# Nanobody side chains at a Spo0A-domain surface

This site asks a binder to cover greasy leucines and isoleucines that lie among glutamates and aspartates, which are costly to shield from water. The target is a Spo0A (sporulation initiation factor) C-terminal domain-containing protein from an unclassified Anaerotruncus, and the site spans its helices and an adjoining loop. The structures are models, so every effect on binding described here is a prediction.

Target sequence: MTETPLQPIYSLKELLRILHISKAYDGYPLLVTAVELAMEDEDRLLRVTKLLYPEIARRHGTSTVCVQKNLRKVIAVCWEHDGKNRIQAISGLCYEQKPTPEIFIGILADYMEKIQRGGKSR

Starting binder, a 116-residue nanobody: QVQLVESGGGLVQPRGSLRLSCAASGFIFGFFYMSWYRQAPGKEREMVSTIRILGGRTNYSDSVKGRFTISRDNAKNTVYLHMNSLKPEDTAVYYCNAKGSDENPWGQGTQVTVSS

Numbering runs sequentially along each chain, without an antibody scheme. Each round makes one replacement in the parent sequence, the best binder so far, and is compared with it.

## 1. Tryptophan in place of Tyr33

The binder's Tyr33, in CDR1, hydrogen-bonds to the target's Glu42. With tryptophan, predicted affinity falls, and the parent sequence stands. The variant has no reliable pose, so the missing hydroxyl and added bulk are only possible causes.

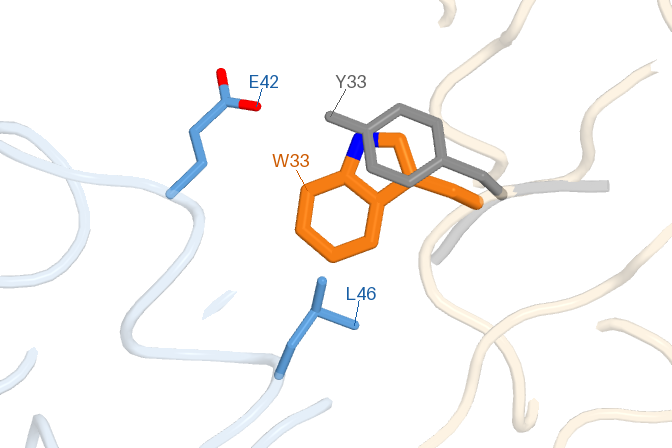
Tryptophan (orange) in place of Tyr33 (gray), with target residues Glu42 and Leu46 in blue. Throughout, dashed lines are the polar contacts of just the one model drawn; the text counts only contacts that most of the models share.

## 2. Asparagine in place of Gly30

Gly30, in the binder's CDR1, just grazes the target's Ile103. The modelled interaction gets stronger with asparagine, which enters the parent sequence.

Asn30 only brushes target residues Thr100 and Ile103. Elsewhere, the binder's Ser101 gains packing and a backbone hydrogen bond at the target's Val48, and its Asp102 meets the target's Arg47, while CDR2 loses some packing. The benefit may be indirect, through a small change in how the loops sit.

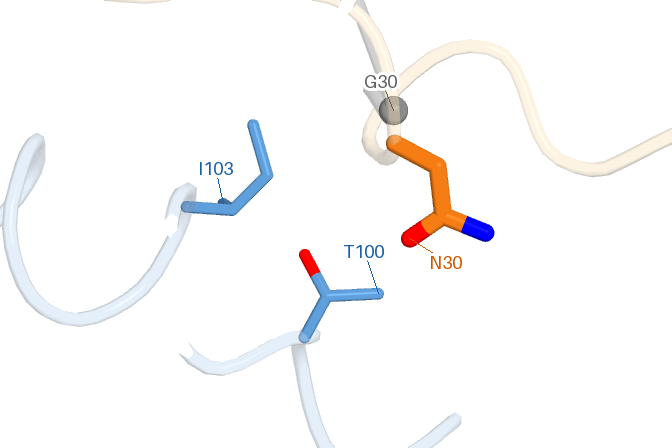
Asparagine in place of Gly30, with target Thr100 and Ile103.

## 3. Leucine in place of Phe32

The binder's Phe32, in CDR1, rests against target residues Leu45, Leu46, Glu102 and Ile103. The leucine variant is expected to be a weaker binder and is dropped.

Leu32 no longer reaches Leu46, and CDR3 loses hydrogen bonds to the target backbone at Leu45 and Leu46. A flat ring probably fills this patch better than a smaller, branched chain.

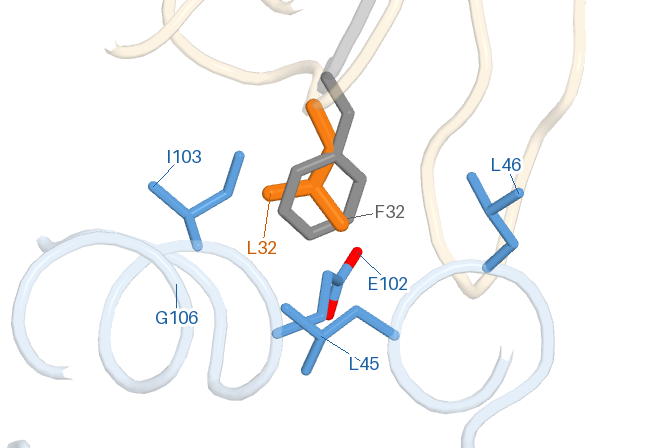
Leucine in place of Phe32, with target Leu45, Leu46, Glu102, Ile103 and Gly106.

## 4. Histidine in place of Arg52

From CDR2, the binder's Arg52 forms salt bridges with the target's Glu42 and Asp110. Histidine makes predicted affinity fall sharply, so arginine stays. No dependable pose emerges, but a shorter, mostly neutral side chain is unlikely to link both carboxylates.

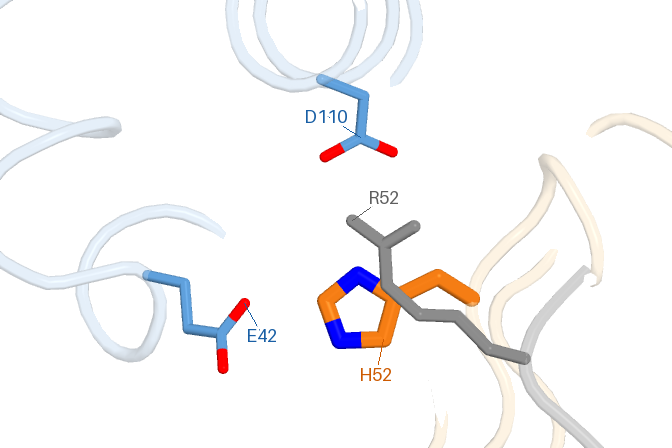
Histidine in place of Arg52, with target Glu42 and Asp110.

## 5. Methionine in place of Asn30

The binder's Asn30 lies lightly against the target's Thr100 and Ile103. With methionine, the modelled interaction gets much weaker, and asparagine is retained.

The nanobody adopts a different pose, with Met30 against the target's Gly106 and Ile107. The hydrophobic chain may favor that spot at the expense of the original fit.

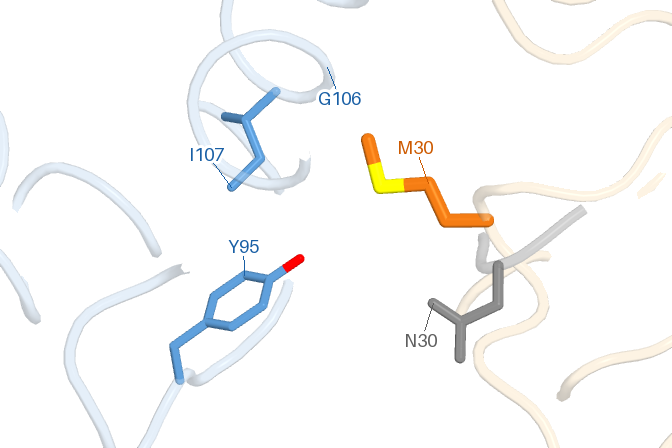
Methionine in place of Asn30, with the old binder laid onto the new pose, near target Tyr95, Gly106 and Ile107.

## 6. Serine in place of Leu54

Leu54, in the binder's CDR2, leans on the target's Ile107. Predicted affinity falls steeply with serine, leaving the parent sequence unchanged.

Ser54 merely skims target residues Ser91, Leu93, Ile107 and Asp110, and the binder's Arg57 comes near the target's similarly charged Arg117. Serine is probably too short to cover the hydrophobic surface here.

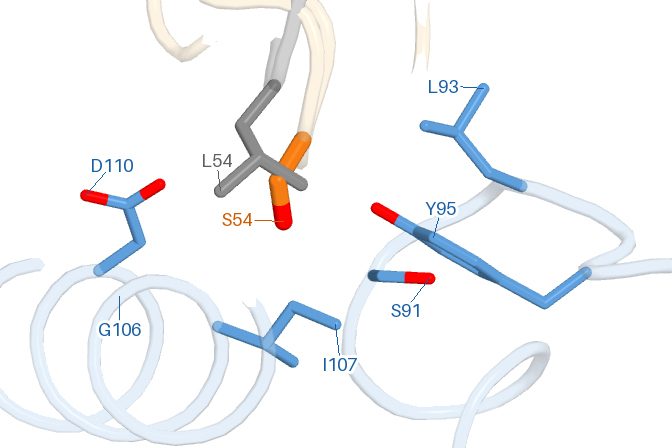
Serine in place of Leu54, with target Ser91, Leu93, Tyr95, Gly106, Ile107 and Asp110.

## 7. Isoleucine in place of Tyr33

The binder's Tyr33 both packs against and hydrogen-bonds to the target's Glu42. Isoleucine gives a weaker modelled interaction and is not kept.

Ile33 loses Glu42 and scarcely reaches the target's Leu46. Together with the tryptophan result, this suggests that the position needs a well-placed hydroxyl.

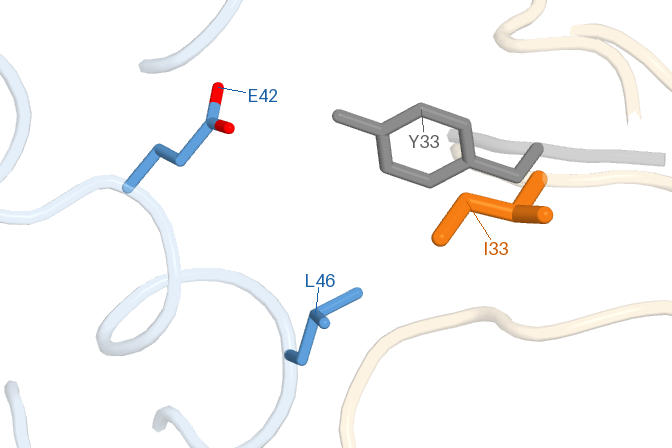
Isoleucine in place of Tyr33, with target Glu42 and Leu46.

## 8. Tryptophan in place of Phe32

The binder's Phe32 covers the target's Leu45, Leu46, Glu102 and Ile103. With tryptophan, the nanobody is expected to be a much weaker binder, so phenylalanine remains.

Trp32 keeps those partners, adds the target's Gly106 and hydrogen-bonds to the Leu45 backbone. However, CDR3 loses its hydrogen bond to the target's Val48 and its packing against Thr49. The extra contacts do not explain the loss, though the larger ring may disturb the fit. Both a smaller and a larger residue fare worse here.

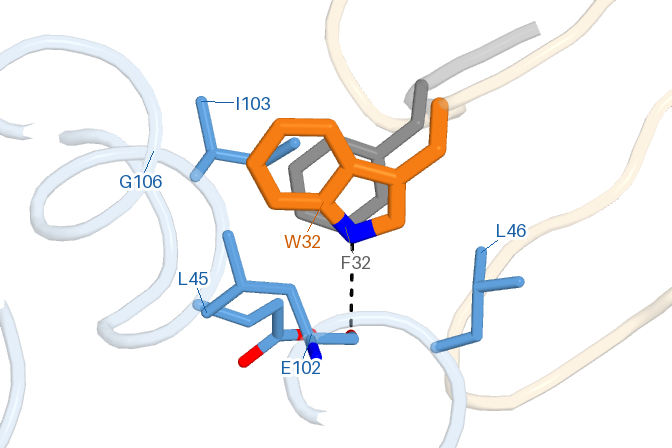
Tryptophan in place of Phe32, with target Leu45, Leu46, Glu102, Ile103 and Gly106.

## 9. Aspartate in place of Ser101

In CDR3, the binder's Ser101 hydrogen-bonds to the target backbone at Leu45 and Val48 and sits against Val48 and Glu102. Aspartate brings a large fall in predicted affinity and is discarded. The pose is uncertain, but repulsion from the target's Glu102 and the loss of a hydrogen-bond donor are plausible causes.

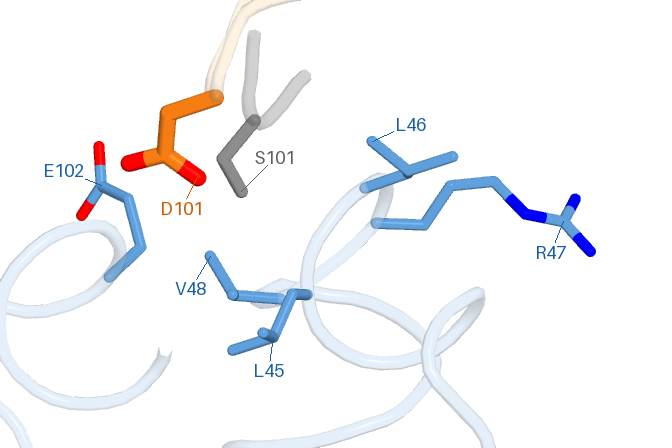
Aspartate in place of Ser101, laid onto the earlier pose, with target Leu45, Leu46, Arg47, Val48 and Glu102.

## 10. Tyrosine in place of Arg52

The binder's Arg52 pairs with the target's Glu42 and Asp110. The modelled interaction gets far weaker with tyrosine, and the parent sequence holds. As with histidine, no trustworthy pose is found. Both results point to a need for a long, positively charged side chain.

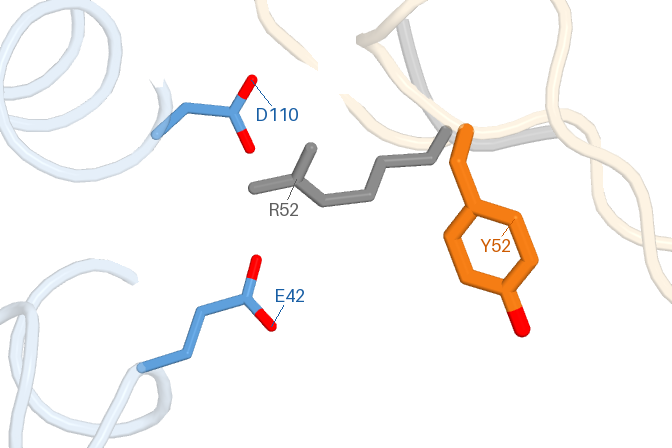
Tyrosine in place of Arg52, laid onto the earlier pose, with target Glu42 and Asp110.

## 11. Glycine in place of Phe29

The binder's Phe29, in CDR1, lies across the target loop at Leu93, Cys94 and Tyr95. Predicted affinity rises with glycine, and this variant becomes the parent sequence.

Gly29 gives up that packing, and its backbone hydrogen-bonds to Tyr95. Elsewhere, the binder's Phe32 loses the target's Glu102, and its Ser101 loses the bond to the target's Val48. Removing the ring may let CDR1 settle more comfortably against the loop.

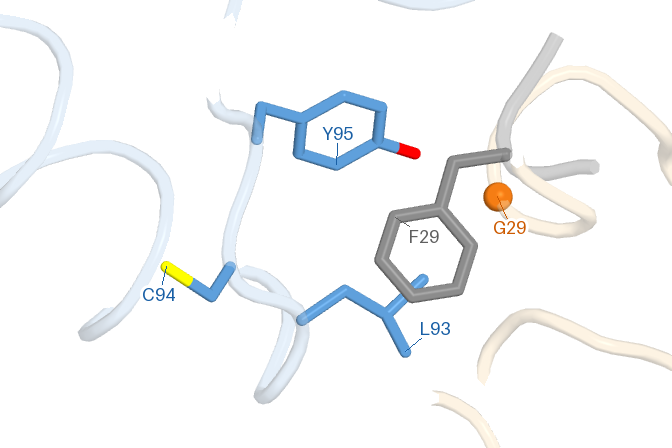
Glycine in place of Phe29, with target Leu93, Cys94 and Tyr95.

## 12. Methionine in place of Gly29

The binder's Gly29 holds the target's Tyr95 through a backbone hydrogen bond. With methionine, predicted affinity is essentially unchanged, and glycine stays.

Met29 keeps the bond and packs against target Leu93 and Tyr95. Other CDR1 residues gain contacts while CDR2 and CDR3 lose some, so the changes may cancel. There is apparently room for a flexible, neutral chain.

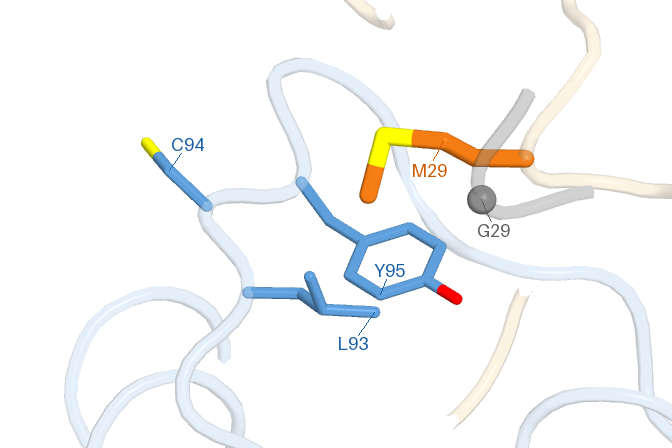
Methionine in place of Gly29, with target Leu93, Cys94 and Tyr95.

## 13. Tryptophan in place of Lys99

Lys99, in the binder's CDR3, makes only glancing contact with the target's Leu46. The tryptophan variant is expected to be a weaker binder and is set aside.

Trp99 presses against Leu46, and a few contacts appear elsewhere, but the binder's Ser101 and Asp102 lose their hydrogen bonds to the target backbone at Leu45 and Leu46. The bulky ring may displace the rest of CDR3.

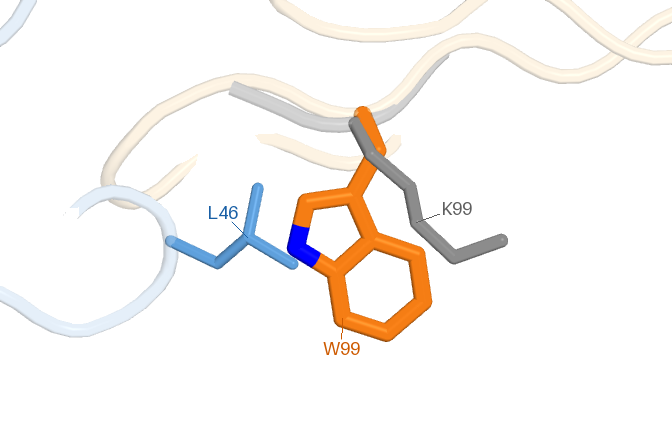
Tryptophan in place of Lys99, with target Leu46.

## 14. Serine in place of Gly100

The binder's Gly100, also in CDR3, hardly meets the target's Leu46. Serine makes the modelled interaction stronger and is carried into the parent sequence.

Ser100 is just as peripheral. Elsewhere, the binder's Arg52 and Arg57 gain salt bridges to the target's Glu113 and Glu42, respectively, and its Phe32 regains the target's Glu102, while its Tyr33 and Ser101 lose some contacts. Serine may restrict the loop's flexibility, since its own contacts do not explain the gain.

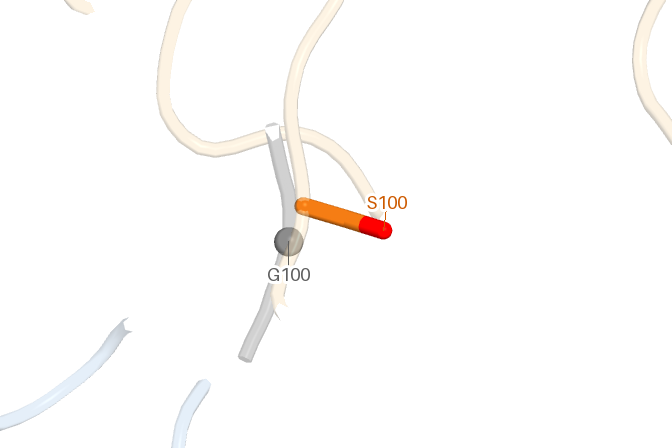
Serine in place of Gly100, with no target residue close enough to draw.

## 15. Isoleucine in place of Gly29

The backbone of the binder's Gly29 bonds to the target's Tyr95. With isoleucine, predicted affinity falls a long way, so glycine is kept.

Ile29 retains the bond and contacts target Leu93 and Tyr95, much as methionine does. This time, however, the binder's Phe27 loses the target's Cys94 and Tyr95. A chain that branches next to the backbone may distort CDR1.

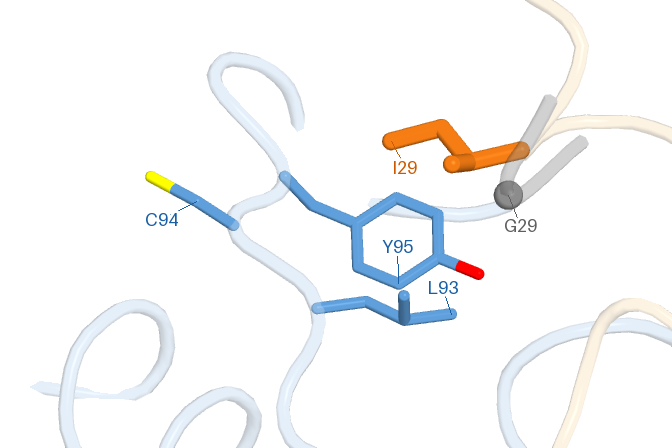
Isoleucine in place of Gly29, with target Leu93, Cys94 and Tyr95.

## 16. Arginine in place of Leu54

The binder's Leu54 now rests on the target's Gly106 and Ile107. The modelled interaction gets weaker with arginine, and leucine remains.

Arg54 keeps this packing and forms salt bridges with the target's Glu42 and Asp110, but the binder's Arg52 and Arg57 both lose the target's Glu113. A third arginine probably competes for acidic partners that are already engaged.

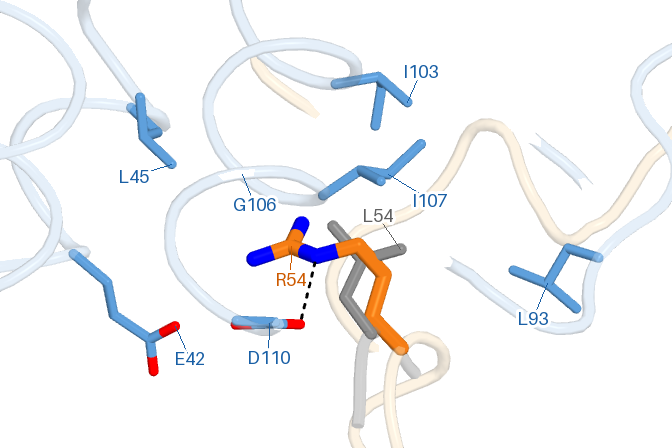
Arginine in place of Leu54, with target Glu42, Leu45, Leu93, Ile103, Gly106, Ile107 and Asp110.

## 17. Leucine in place of Phe27

Phe27, in the binder's CDR1, sits against the target's Cys94 and Tyr95. Leucine lowers predicted affinity and is not adopted.

Leu27 reaches only Tyr95, and the binder's Arg57 loses its bridge to the target's Glu113. The broader aromatic face probably covers the loop better.

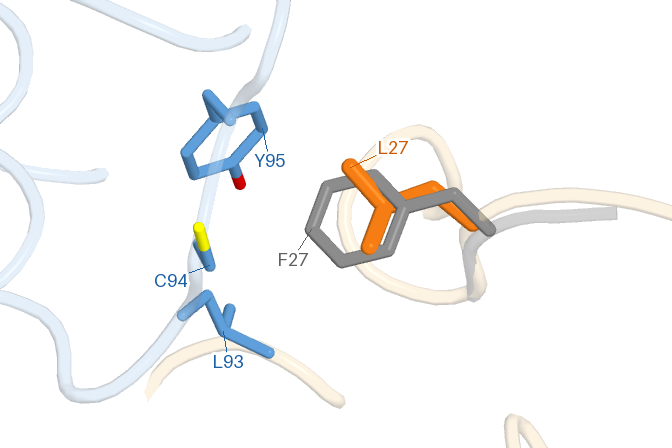
Leucine in place of Phe27, with target Leu93, Cys94 and Tyr95.

## 18. Lysine in place of Gly29

The binder's Gly29 meets the target through its backbone bond to Tyr95. A much weaker binder is expected with lysine, and the parent sequence stands.

Lys29 preserves that bond, adds one to the target's Cys94 backbone and packs against both residues. As with isoleucine, the binder's Phe27 loses its hold on them. Displacing Phe27 may be the shared cost, one that methionine avoids.

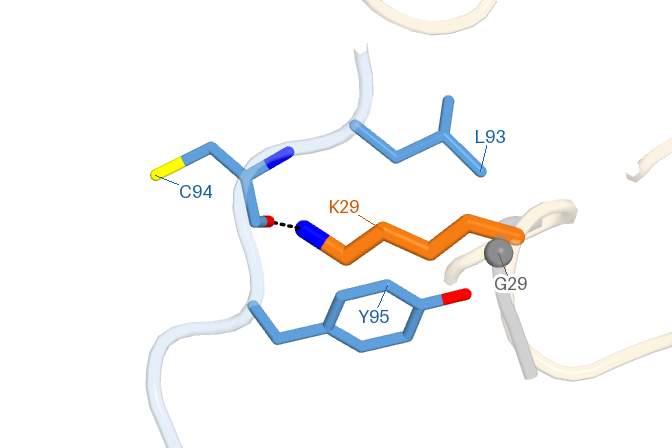
Lysine in place of Gly29, with target Leu93, Cys94 and Tyr95.

## 19. Tryptophan in place of Arg57

The binder's Arg57, in CDR2, forms salt bridges with the target's Glu42 and Glu113. With tryptophan, the modelled interaction stays about level, so arginine is retained.

Trp57 only grazes target Asp110 and Arg117, while the binder's Arg52 gains packing against the target's Glu42. The lost bridges seem to add little, perhaps because Arg52 already serves the same acids.

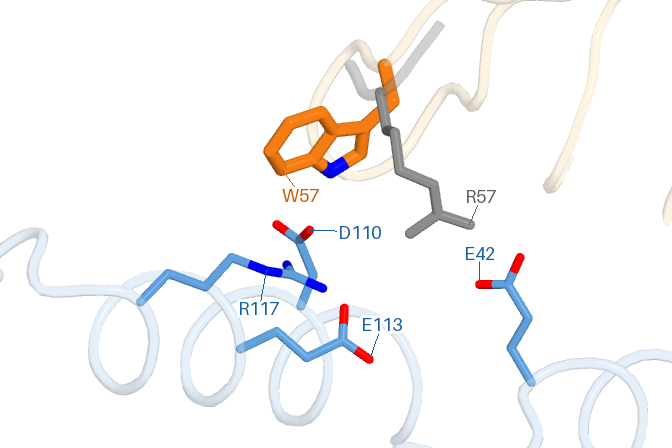
Tryptophan in place of Arg57, with target Glu42, Asp110, Glu113 and Arg117.

## The resulting nanobody

The best design, from round 14, carries asparagine in place of Gly30, glycine in place of Phe29 and serine in place of Gly100. It is expected to be a far stronger binder than the start, and its interface is modelled with confidence.

Final sequence: QVQLVESGGGLVQPRGSLRLSCAASGFIGNFFYMSWYRQAPGKEREMVSTIRILGGRTNYSDSVKGRFTISRDNAKNTVYLHMNSLKPEDTAVYYCNAKSSDENPWGQGTQVTVSS

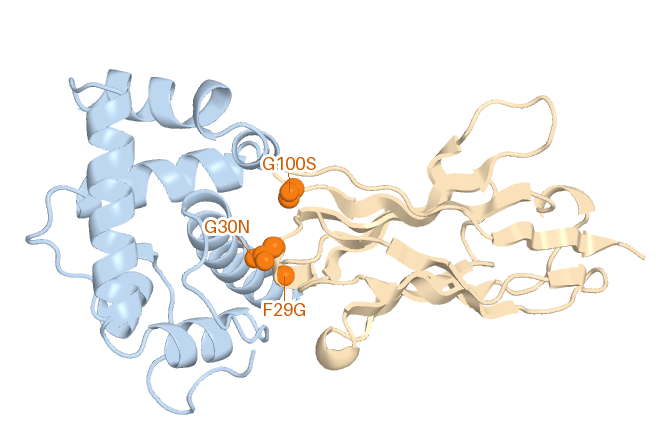
The final complex, with the target in pale blue, the binder in pale orange and the changed side chains as orange spheres.

## What the target wants from a binder

The predictions favor arginine at binder position 52, facing the target's Glu42, Asp110 and Glu113, with Tyr33 donating a hydrogen bond to Glu42. The charge at binder position 57 appears dispensable.

For packing, they favor the binder's Phe32 over the target's Leu45, Leu46, Glu102 and Ile103, its Leu54 against Gly106 and Ile107, and its Phe27 against Cys94 and Tyr95. Binder position 29 is best served by glycine, with methionine comparable, and small polar residues suit positions 30, 100 and 101.

The models argue against tryptophan at binder positions 32, 33 and 99, methionine at 30, an extra arginine at 54, a negative charge at 101, and anything at 29 that displaces Phe27. A replacement that gains contacts of its own can still lower predicted affinity, often as its neighbors lose theirs.